# Reading a nanobody interface through its mutations

The target is a phage-associated protein from Candidatus Thiomargarita nelsonii, possibly a single domain of it.

Target sequence: MLNCYDVAKYFIAQIDEDAGDLVSNLKLQKLVYYAQGINLALSDQPLFPEALEAWIHGPVVPVLFHTYKRAGAIPPPGDMDFSIYCVQTREVLDEVYTVFGQFSAWKLYQMTHEEPPWKNTPVGHEISFEAMRDYFKTQVVT

The site is mostly helical. It includes the target's Ile38 and Leu42, a stretch from Val87 to Phe100 that mixes nonpolar residues with the acidic Glu91 and Glu95, and the chain's end, Gln139 to Thr142.

The binder is a 114-residue nanobody, numbered sequentially rather than by an antibody convention.

Starting design: QVQLVESGGGLVQVGGSLRLSCVVSGSISNIYTMGWYRQAPGKRREMVADIGFLGSTKYAGSVKGRFTISRDNAKKTSYLQMNNVKPEDTGVYYCRLLSPDTYWGQGTQVTVSS

Here is the predicted structure of the unmutated complex.
Amino acid sequence: MLNCYDVAKYFIAQIDEDAGDLVSNLKLQKLVYYAQGINLALSDQPLFPEALEAWIHGPVVPVLFHTYKRAGAIPPPGDMDFSIYCVQTREVLDEVYTVFGQFSAWKLYQMTHEEPPWKNTPVGHEISFEAMRDYFKTQVVT
Amino acid sequence: QVQLVESGGGLVQVGGSLRLSCVVSGSISNIYTMGWYRQAPGKRREMVADIGFLGSTKYAGSVKGRFTISRDNAKKTSYLQMNNVKPEDTGVYYCRLLSPDTYWGQGTQVTVSS
Repeated sequence: MLNCYDVAKYFIAQIDEDAGDLVSNLKLQKLVYYAQGINLALSDQPLFPEALEAWIHGPVVPVLFHTYKRAGAIPPPGDMDFSIYCVQTREVLDEVYTVFGQFSAWKLYQMTHEEPPWKNTPVGHEISFEAMRDYFKTQVVT
Repeated sequence: QVQLVESGGGLVQVGGSLRLSCVVSGSISNIYTMGWYRQAPGKRREMVADIGFLGSTKYAGSVKGRFTISRDNAKKTSYLQMNNVKPEDTGVYYCRLLSPDTYWGQGTQVTVSS
């Protein structure tokens, strides 16, 4: 099983600043959130064990957010061991980045605030895997 | 039993067009990716186009701008629209499905003639 940092590093490795990609800490949190929700919908298994919480600005993995807040910036990923990402995981992460990575931070804010997993979770509380799985099953066609 | 049923292959003139279809039948889990691969005689099977569950697409460089992949999730069908075909597009075209196991179709022959 991956951890939340493994997922974040995969997305960071995809950032192409020469192509104009801009990924803030908060945008990264939303990408990681979408990855978890979609993986739960497709495989009924979490991608990583760390909890997501409903914050004012949307869903966040707190340990991940604080790590990059303390760093002051999203660092380059450095050398990565891509062998830890199986084919199914790479397909999920690539699709999430391609589809959701094109949206602005403002658009992702609007989207997550209108979706049941965040909307039905009190601010400051954990967004359950069940809530994410149930919602995202309606978003992936089977 | 899961089956991938390909159709639309055949003989096409250089510069012409052809549309391949692949229908998934049977009881299947969630579909991650649908795609098309091809194999020319004496060569390895190569990716032509892939389409993800949210609609993102990838193309081999040799077909970019000429071929278009699409999918109809309700019908569990993928399509490969082949335009401006070239002799090097000749080969057996295989439908591929990731869900989460990999499934392949039997292949359909495309022959580009001058």

All structures and binding effects here are computed, not observed in experiments. Each trial mutates the best design so far, the incumbent, and is compared with it.

## Trial 1: Y32K

Y32K is predicted to impair recognition of the target. True?

Prediction: True, recognition is impaired. The binder's Tyr32, in CDR1, rests against the target's Leu42, Gln88 and Val92. Lysine trades a broad ring for a flexible, charged chain, probably a poor cover for this partly nonpolar patch. The variant has no reliable modelled pose.

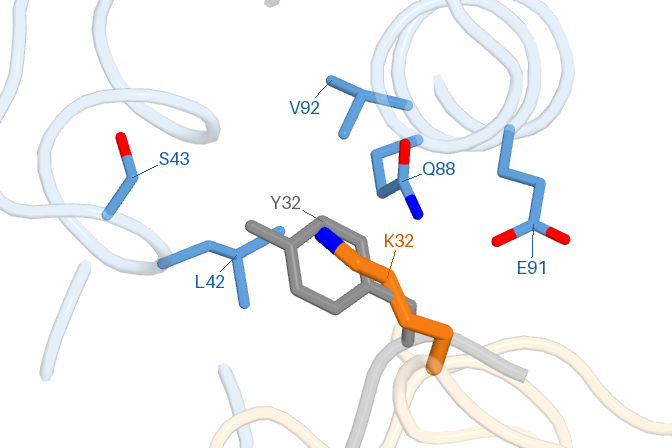
Y32K beside the target's Leu42, Gln88 and Val92, with the old side chain gray, the new one orange and target residues blue. Each close-up shows one of several predicted models, with close polar atoms joined by dashes; the text counts only contacts that most of the models share.

## Trial 2: Y32A

Is the Y32A variant expected to bind at least as well as the incumbent?

Prediction: No, it falls short. Alanine removes the ring without adding charge, and its placement is also uncertain. This suggests that losing the tyrosine is costly in itself.

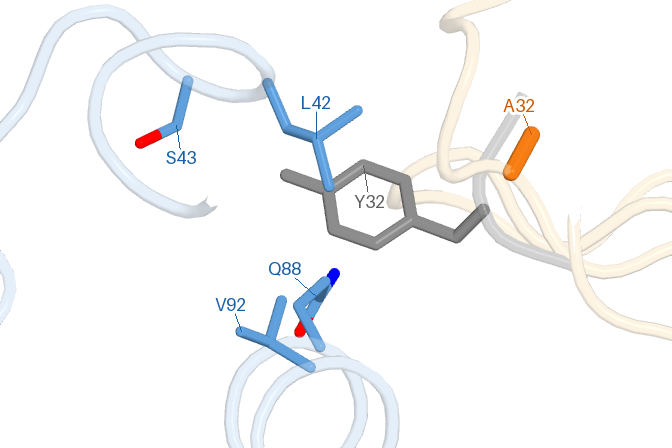
Y32A, overlaid on the earlier pose, near the target's Leu42, Gln88 and Val92.

## Trial 3: Y32S + L54R

What does Y32S + L54R do to predicted affinity?

Prediction: It lowers it. The binder's Leu54, in CDR2, lies against the target's Ile38, Glu95, Val99 and Phe100. Arginine would bring charge into largely greasy surroundings, while serine removes the ring at 32. No convincing pose emerges, and either mutation could be responsible.

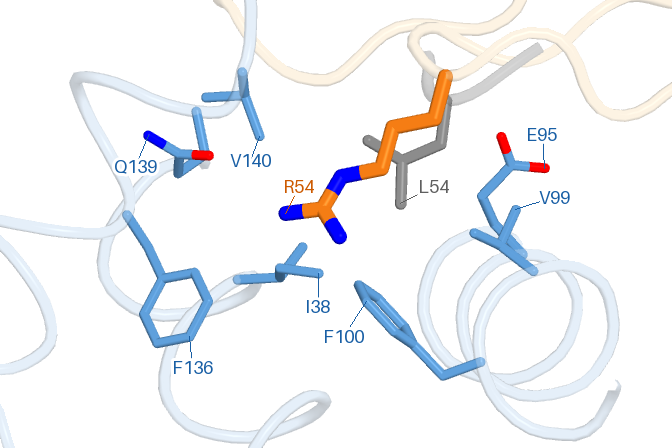
L54R, overlaid on the earlier pose, among the target's Ile38, Glu95, Val99 and Phe100.

## Trial 4: T33L + F53S

Following T33L + F53S, how does modelled binding compare with the incumbent's?

Prediction: It is worse. The binder's Thr33 hydrogen-bonds to the target's Glu91, which a leucine side chain cannot do. Phe53, in CDR2, nestles among the target's Ile38, Leu42, Val92, Glu95 and Val140, a space serine would leave mostly empty. The pose is unresolved, and the two effects cannot be separated.

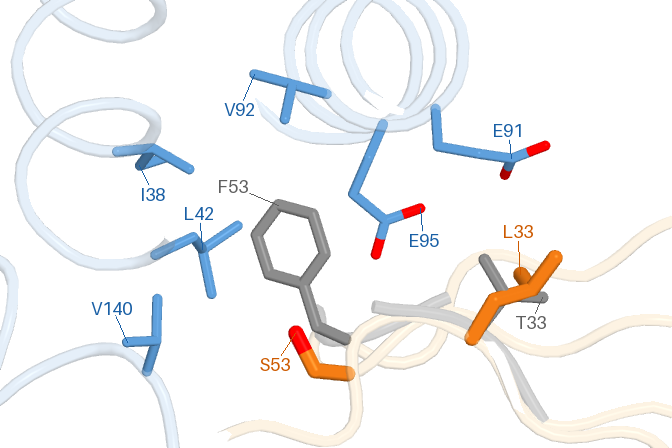
T33L + F53S, overlaid on the earlier pose, with the target's Ile38, Leu42, Glu91 and Val92.

## Trial 5: P100T

Is binding predicted to be tighter or looser after P100T?

Prediction: Tighter. The binder's Pro100, in CDR3, simply leans on the target's Gln88. Thr100 makes a backbone hydrogen bond to that residue, as does the neighbouring Ser99, although the binder's Asn30 loses touch with the target's Thr142. Replacing proline frees a backbone NH and relaxes the loop, which may explain the gain. P100T joins the incumbent.

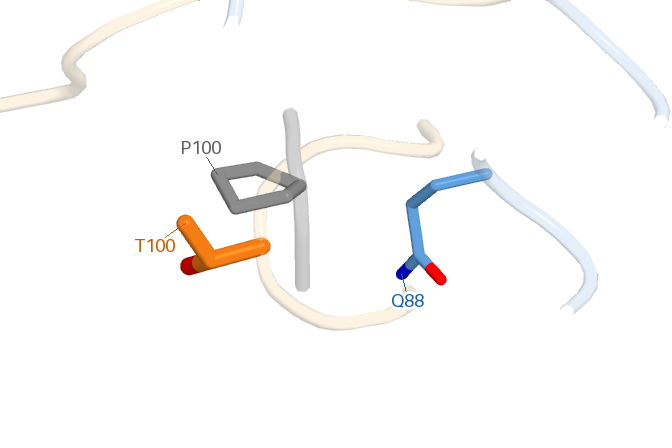
P100T next to the target's Gln88.

## Trial 6: F53I + L54K

F53I + L54K is predicted to impair recognition. True?

Prediction: True, and severely. Isoleucine keeps the binder's position 53 nonpolar but lacks the reach of the ring. Lysine puts a charge where Leu54 meets the target's Val99 and Phe100. Either could spoil the nonpolar packing, but without a dependable pose that remains an inference.

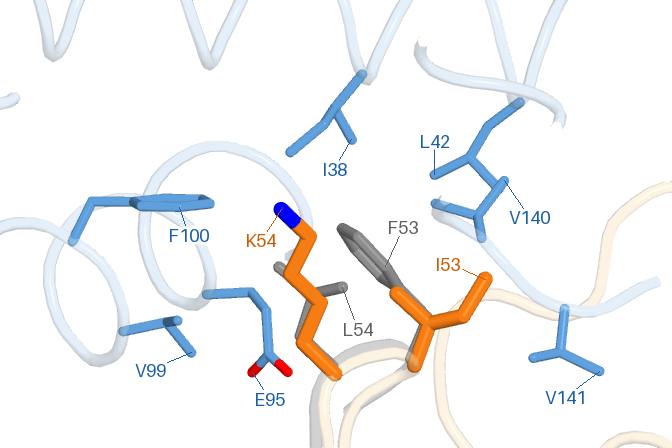
F53I + L54K, overlaid on the earlier pose, near the target's Ile38, Leu42, Val99 and Phe100.

## Trial 7: N30Y + L54P

Is N30Y + L54P expected to match or beat the incumbent?

Prediction: No, it falls far short. The binder's Asn30, in CDR1, touches the target's Leu42 and hydrogen-bonds to its backbone, a fit the bulkier tyrosine may not reproduce. Proline at 54 removes the backbone NH of a residue that bonds to the target's Glu95 through its main chain. The variant cannot be placed reliably, and neither mutation is singled out.

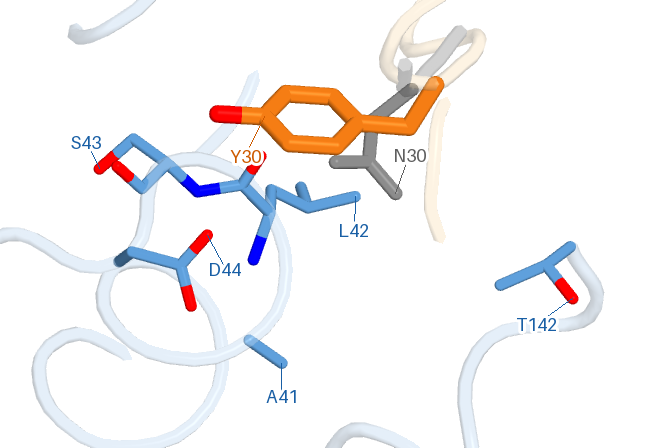
N30Y, overlaid on the earlier pose, beside the target's Leu42, Ser43 and Thr142.

## Trial 8: T33K + G52R

What happens to predicted affinity with T33K + G52R?

Prediction: It drops sharply. The binder's Thr33 bonds to the target's Glu91, and Gly52, in CDR2, only grazes Glu95. Positive charges look attractive near these acids, yet no credible pose results. One or both long side chains may lack room.

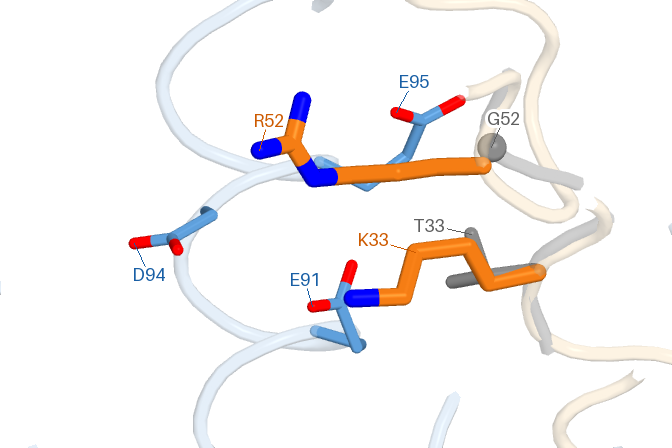
T33K + G52R, overlaid on the earlier pose, facing the target's Glu91, Asp94 and Glu95.

## Trial 9: G55R + L98K

After G55R + L98K, how does modelled binding compare with the incumbent's?

Prediction: It is much better. In CDR2, Arg55 keeps the backbone bond that glycine made to the target's Glu95 and adds a hydrogen bond to the backbone of Thr142. In CDR3, Leu98 lay against the target's Val87, Qln88-to-Glu91 surface; Lys98 keeps only the Glu91 contact and forms a salt bridge there.

Elsewhere, the binder's Leu54 regains contact with the target's Ile38, and framework Asn73 bonds to the backbone of Val140. The binder's Tyr32 leaves Leu42 and Val92, and Thr33 loses its Glu91 bond. The new polar links plausibly outweigh these losses, though neither mutation can be credited alone. Both are carried forward with P100T.

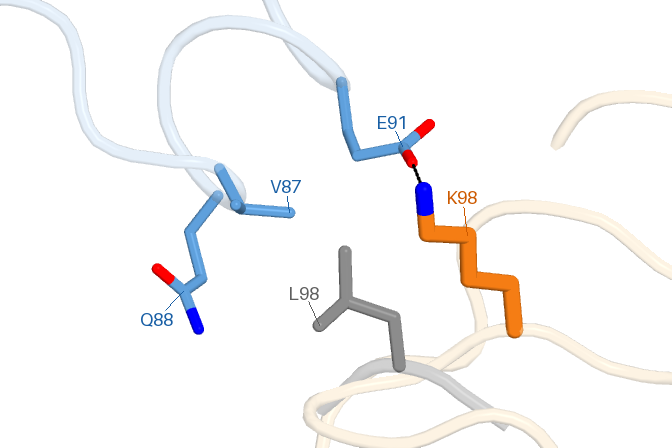
L98K with the target's Val87, Gln88 and Glu91.

## Trial 10: Y32V

Does Y32V make predicted binding tighter or looser?

Prediction: Much looser. The binder's Tyr32 now lies along the target's Gln88 and Glu91, and the shorter valine reaches only Gln88. The binder's Thr33 recovers its Glu91 bond and Ser56 shifts its packing from the target's Thr98 to Glu95, but this apparently does not make up for the ring.

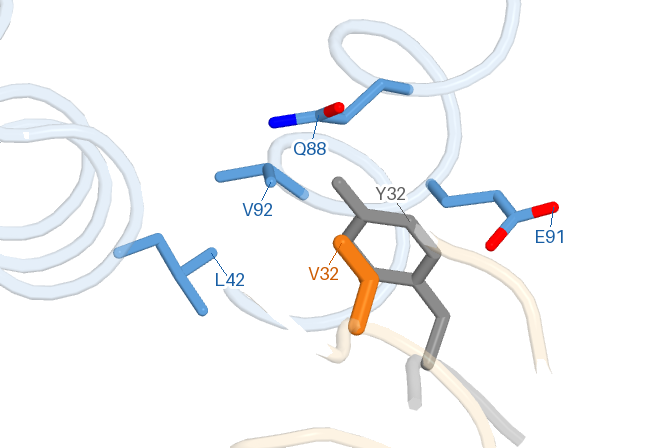
Y32V near the target's Leu42, Gln88, Glu91 and Val92.

## Trial 11: S56Y

S56Y is predicted to impair recognition. True?

Prediction: True, by a wide margin. The binder's Ser56, in CDR2, hydrogen-bonds to the target's Glu95 through both backbone and side chain, and touches Thr98. Tyrosine also has a hydroxyl, but probably holds it too far out to serve. Its pose is uncertain.

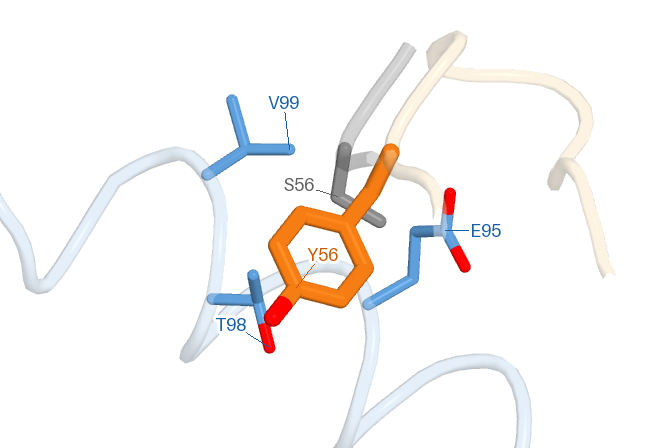
S56Y beside the target's Glu95, Thr98 and Val99.

## Trial 12: L54N

Is L54N expected to bind at least as well as the incumbent?

Prediction: No, it falls well below. The binder's Leu54 now contacts the target's Ile38, Glu95, Val96 and Val99. Asparagine is similar in size but polar, and yields no trustworthy pose. This lone mutation suggests a need for nonpolar packing, consistent with the earlier arginine and lysine variants.

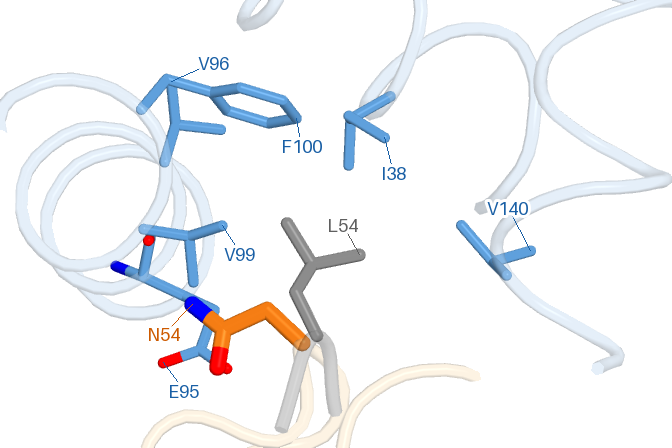
L54N, overlaid on the earlier pose, among the target's Ile38, Glu95, Val96 and Val99.

## Trial 13: Y32I

What does Y32I do to predicted affinity?

Prediction: It lowers it greatly. The binder's Ile32 keeps tyrosine's contacts with the target's Gln88 and Glu91 and adds Leu42. Leu54 also picks up the target's Phe100, while Ser56 again trades packing on Thr98 for Glu95. These contacts do not explain the loss. Every replacement tried at 32 lacks an aromatic ring, so that shape may matter.

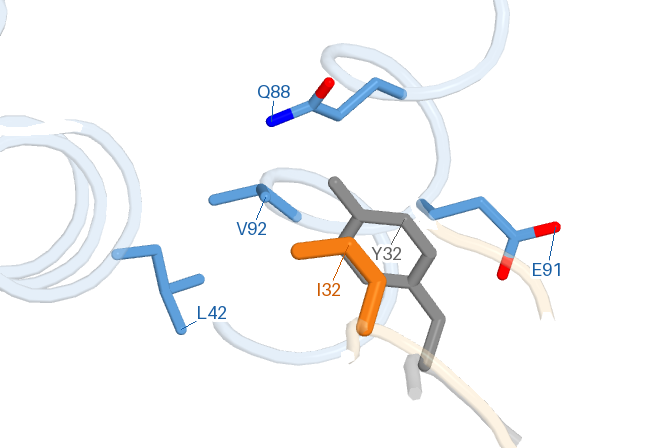
Y32I near the target's Leu42, Gln88, Glu91 and Val92.

## Trial 14: R55G + S56R

Following R55G + S56R, how does modelled binding compare with the incumbent's?

Prediction: It is far worse. Moving the binder's arginine along by one position removes the side chain that reaches the target's Thr142 and the hydroxyl that bonds to Glu95. No firm pose is found. Net charge is unchanged, so placement seems to matter, although the two mutations remain confounded.

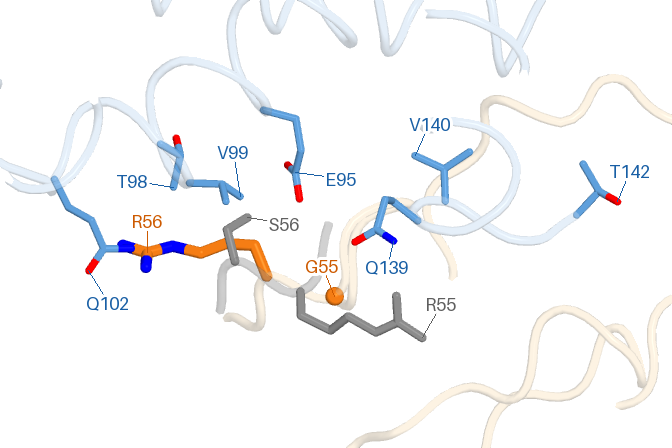
R55G + S56R with the target's Glu95, Thr98 and Thr142.

## Trial 15: S56M

Is predicted binding tighter or looser after S56M?

Prediction: Much looser. Methionine is flexible, but it is longer than the binder's serine and has no hydroxyl for the target's Glu95. Either difference could matter, and the model cannot settle on a placement.

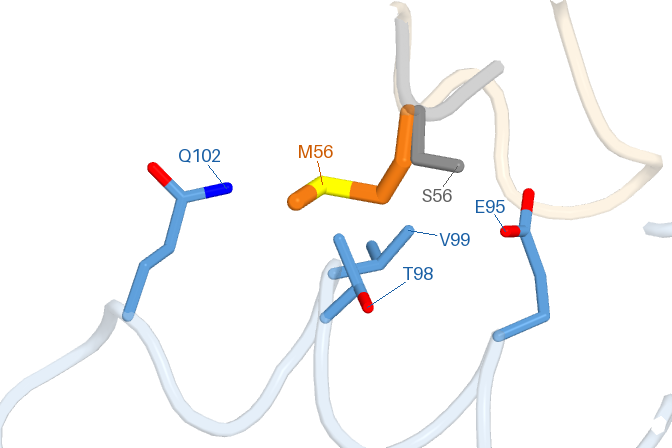
S56M, overlaid on the earlier pose, near the target's Glu95, Thr98 and Val99.

## Trial 16: S56H

S56H is predicted to impair recognition. True?

Prediction: True, and strongly. Histidine can donate a hydrogen bond, yet it too leaves the pose in doubt. All the replacements tried at the binder's position 56 are larger than serine, suggesting that the spot by the target's Glu95 and Thr98 suits a short donor.

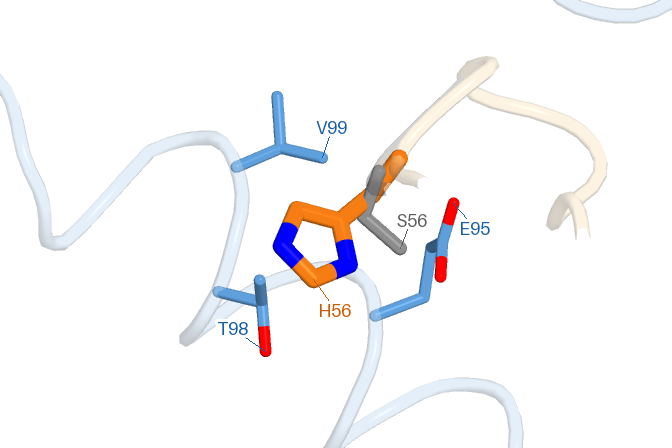
S56H beside the target's Glu95, Thr98 and Val99.

## What the target wants

The best design carries G55R + L98K + P100T. It is predicted to bind far better than the starting design, with moderate confidence in its modelled interface.

Final design: QVQLVESGGGLVQVGGSLRLSCVVSGSISNIYTMGWYRQAPGKRREMVADIGFLRSTKYAGSVKGRFTISRDNAKKTSYLQMNNVKPEDTGVYYCRLKSTDTYWGQGTQVTVSS

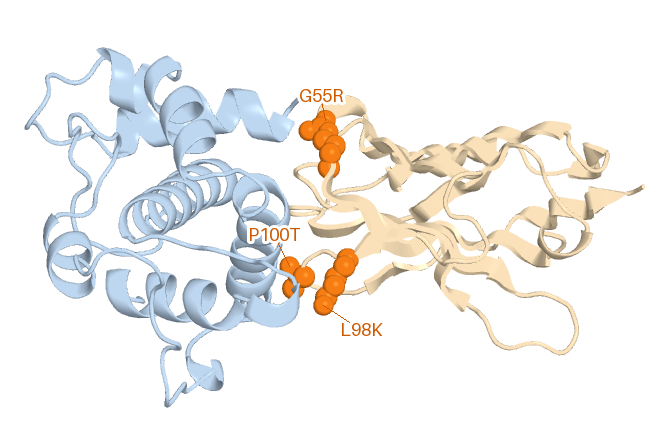
The final complex, with the target pale blue, the binder pale orange and side chains that differ from the start as orange spheres.

The predictions favor a nonpolar core in CDR2, with the binder's Phe53 against the target's Ile38, Leu42, Val92 and Val140, and Leu54 against Ile38, Val96 and Val99. The binder's backbone from 53 to 56, helped by the small Ser56 side chain, hydrogen-bonds to the target's Glu95.

Around that core, they favor Tyr32 along the target's Gln88 and Glu91, and the pairing of Arg55, reaching Thr142, with Lys98, bridging to Glu91. The binder's Asn30 and Asn73 bond to the target's backbone at Leu42 and Val140. Threonine is preferred to proline at 100, although it makes no clear contact in the final model.

They disfavor the non-aromatic residues tried at 32, polar side chains at 54 and bulk at 56. The evidence against changing 30, 33, 52 or 53 is weaker, since those positions were only mutated in pairs. Positive charge appears to help only where it has room and can reach a partner.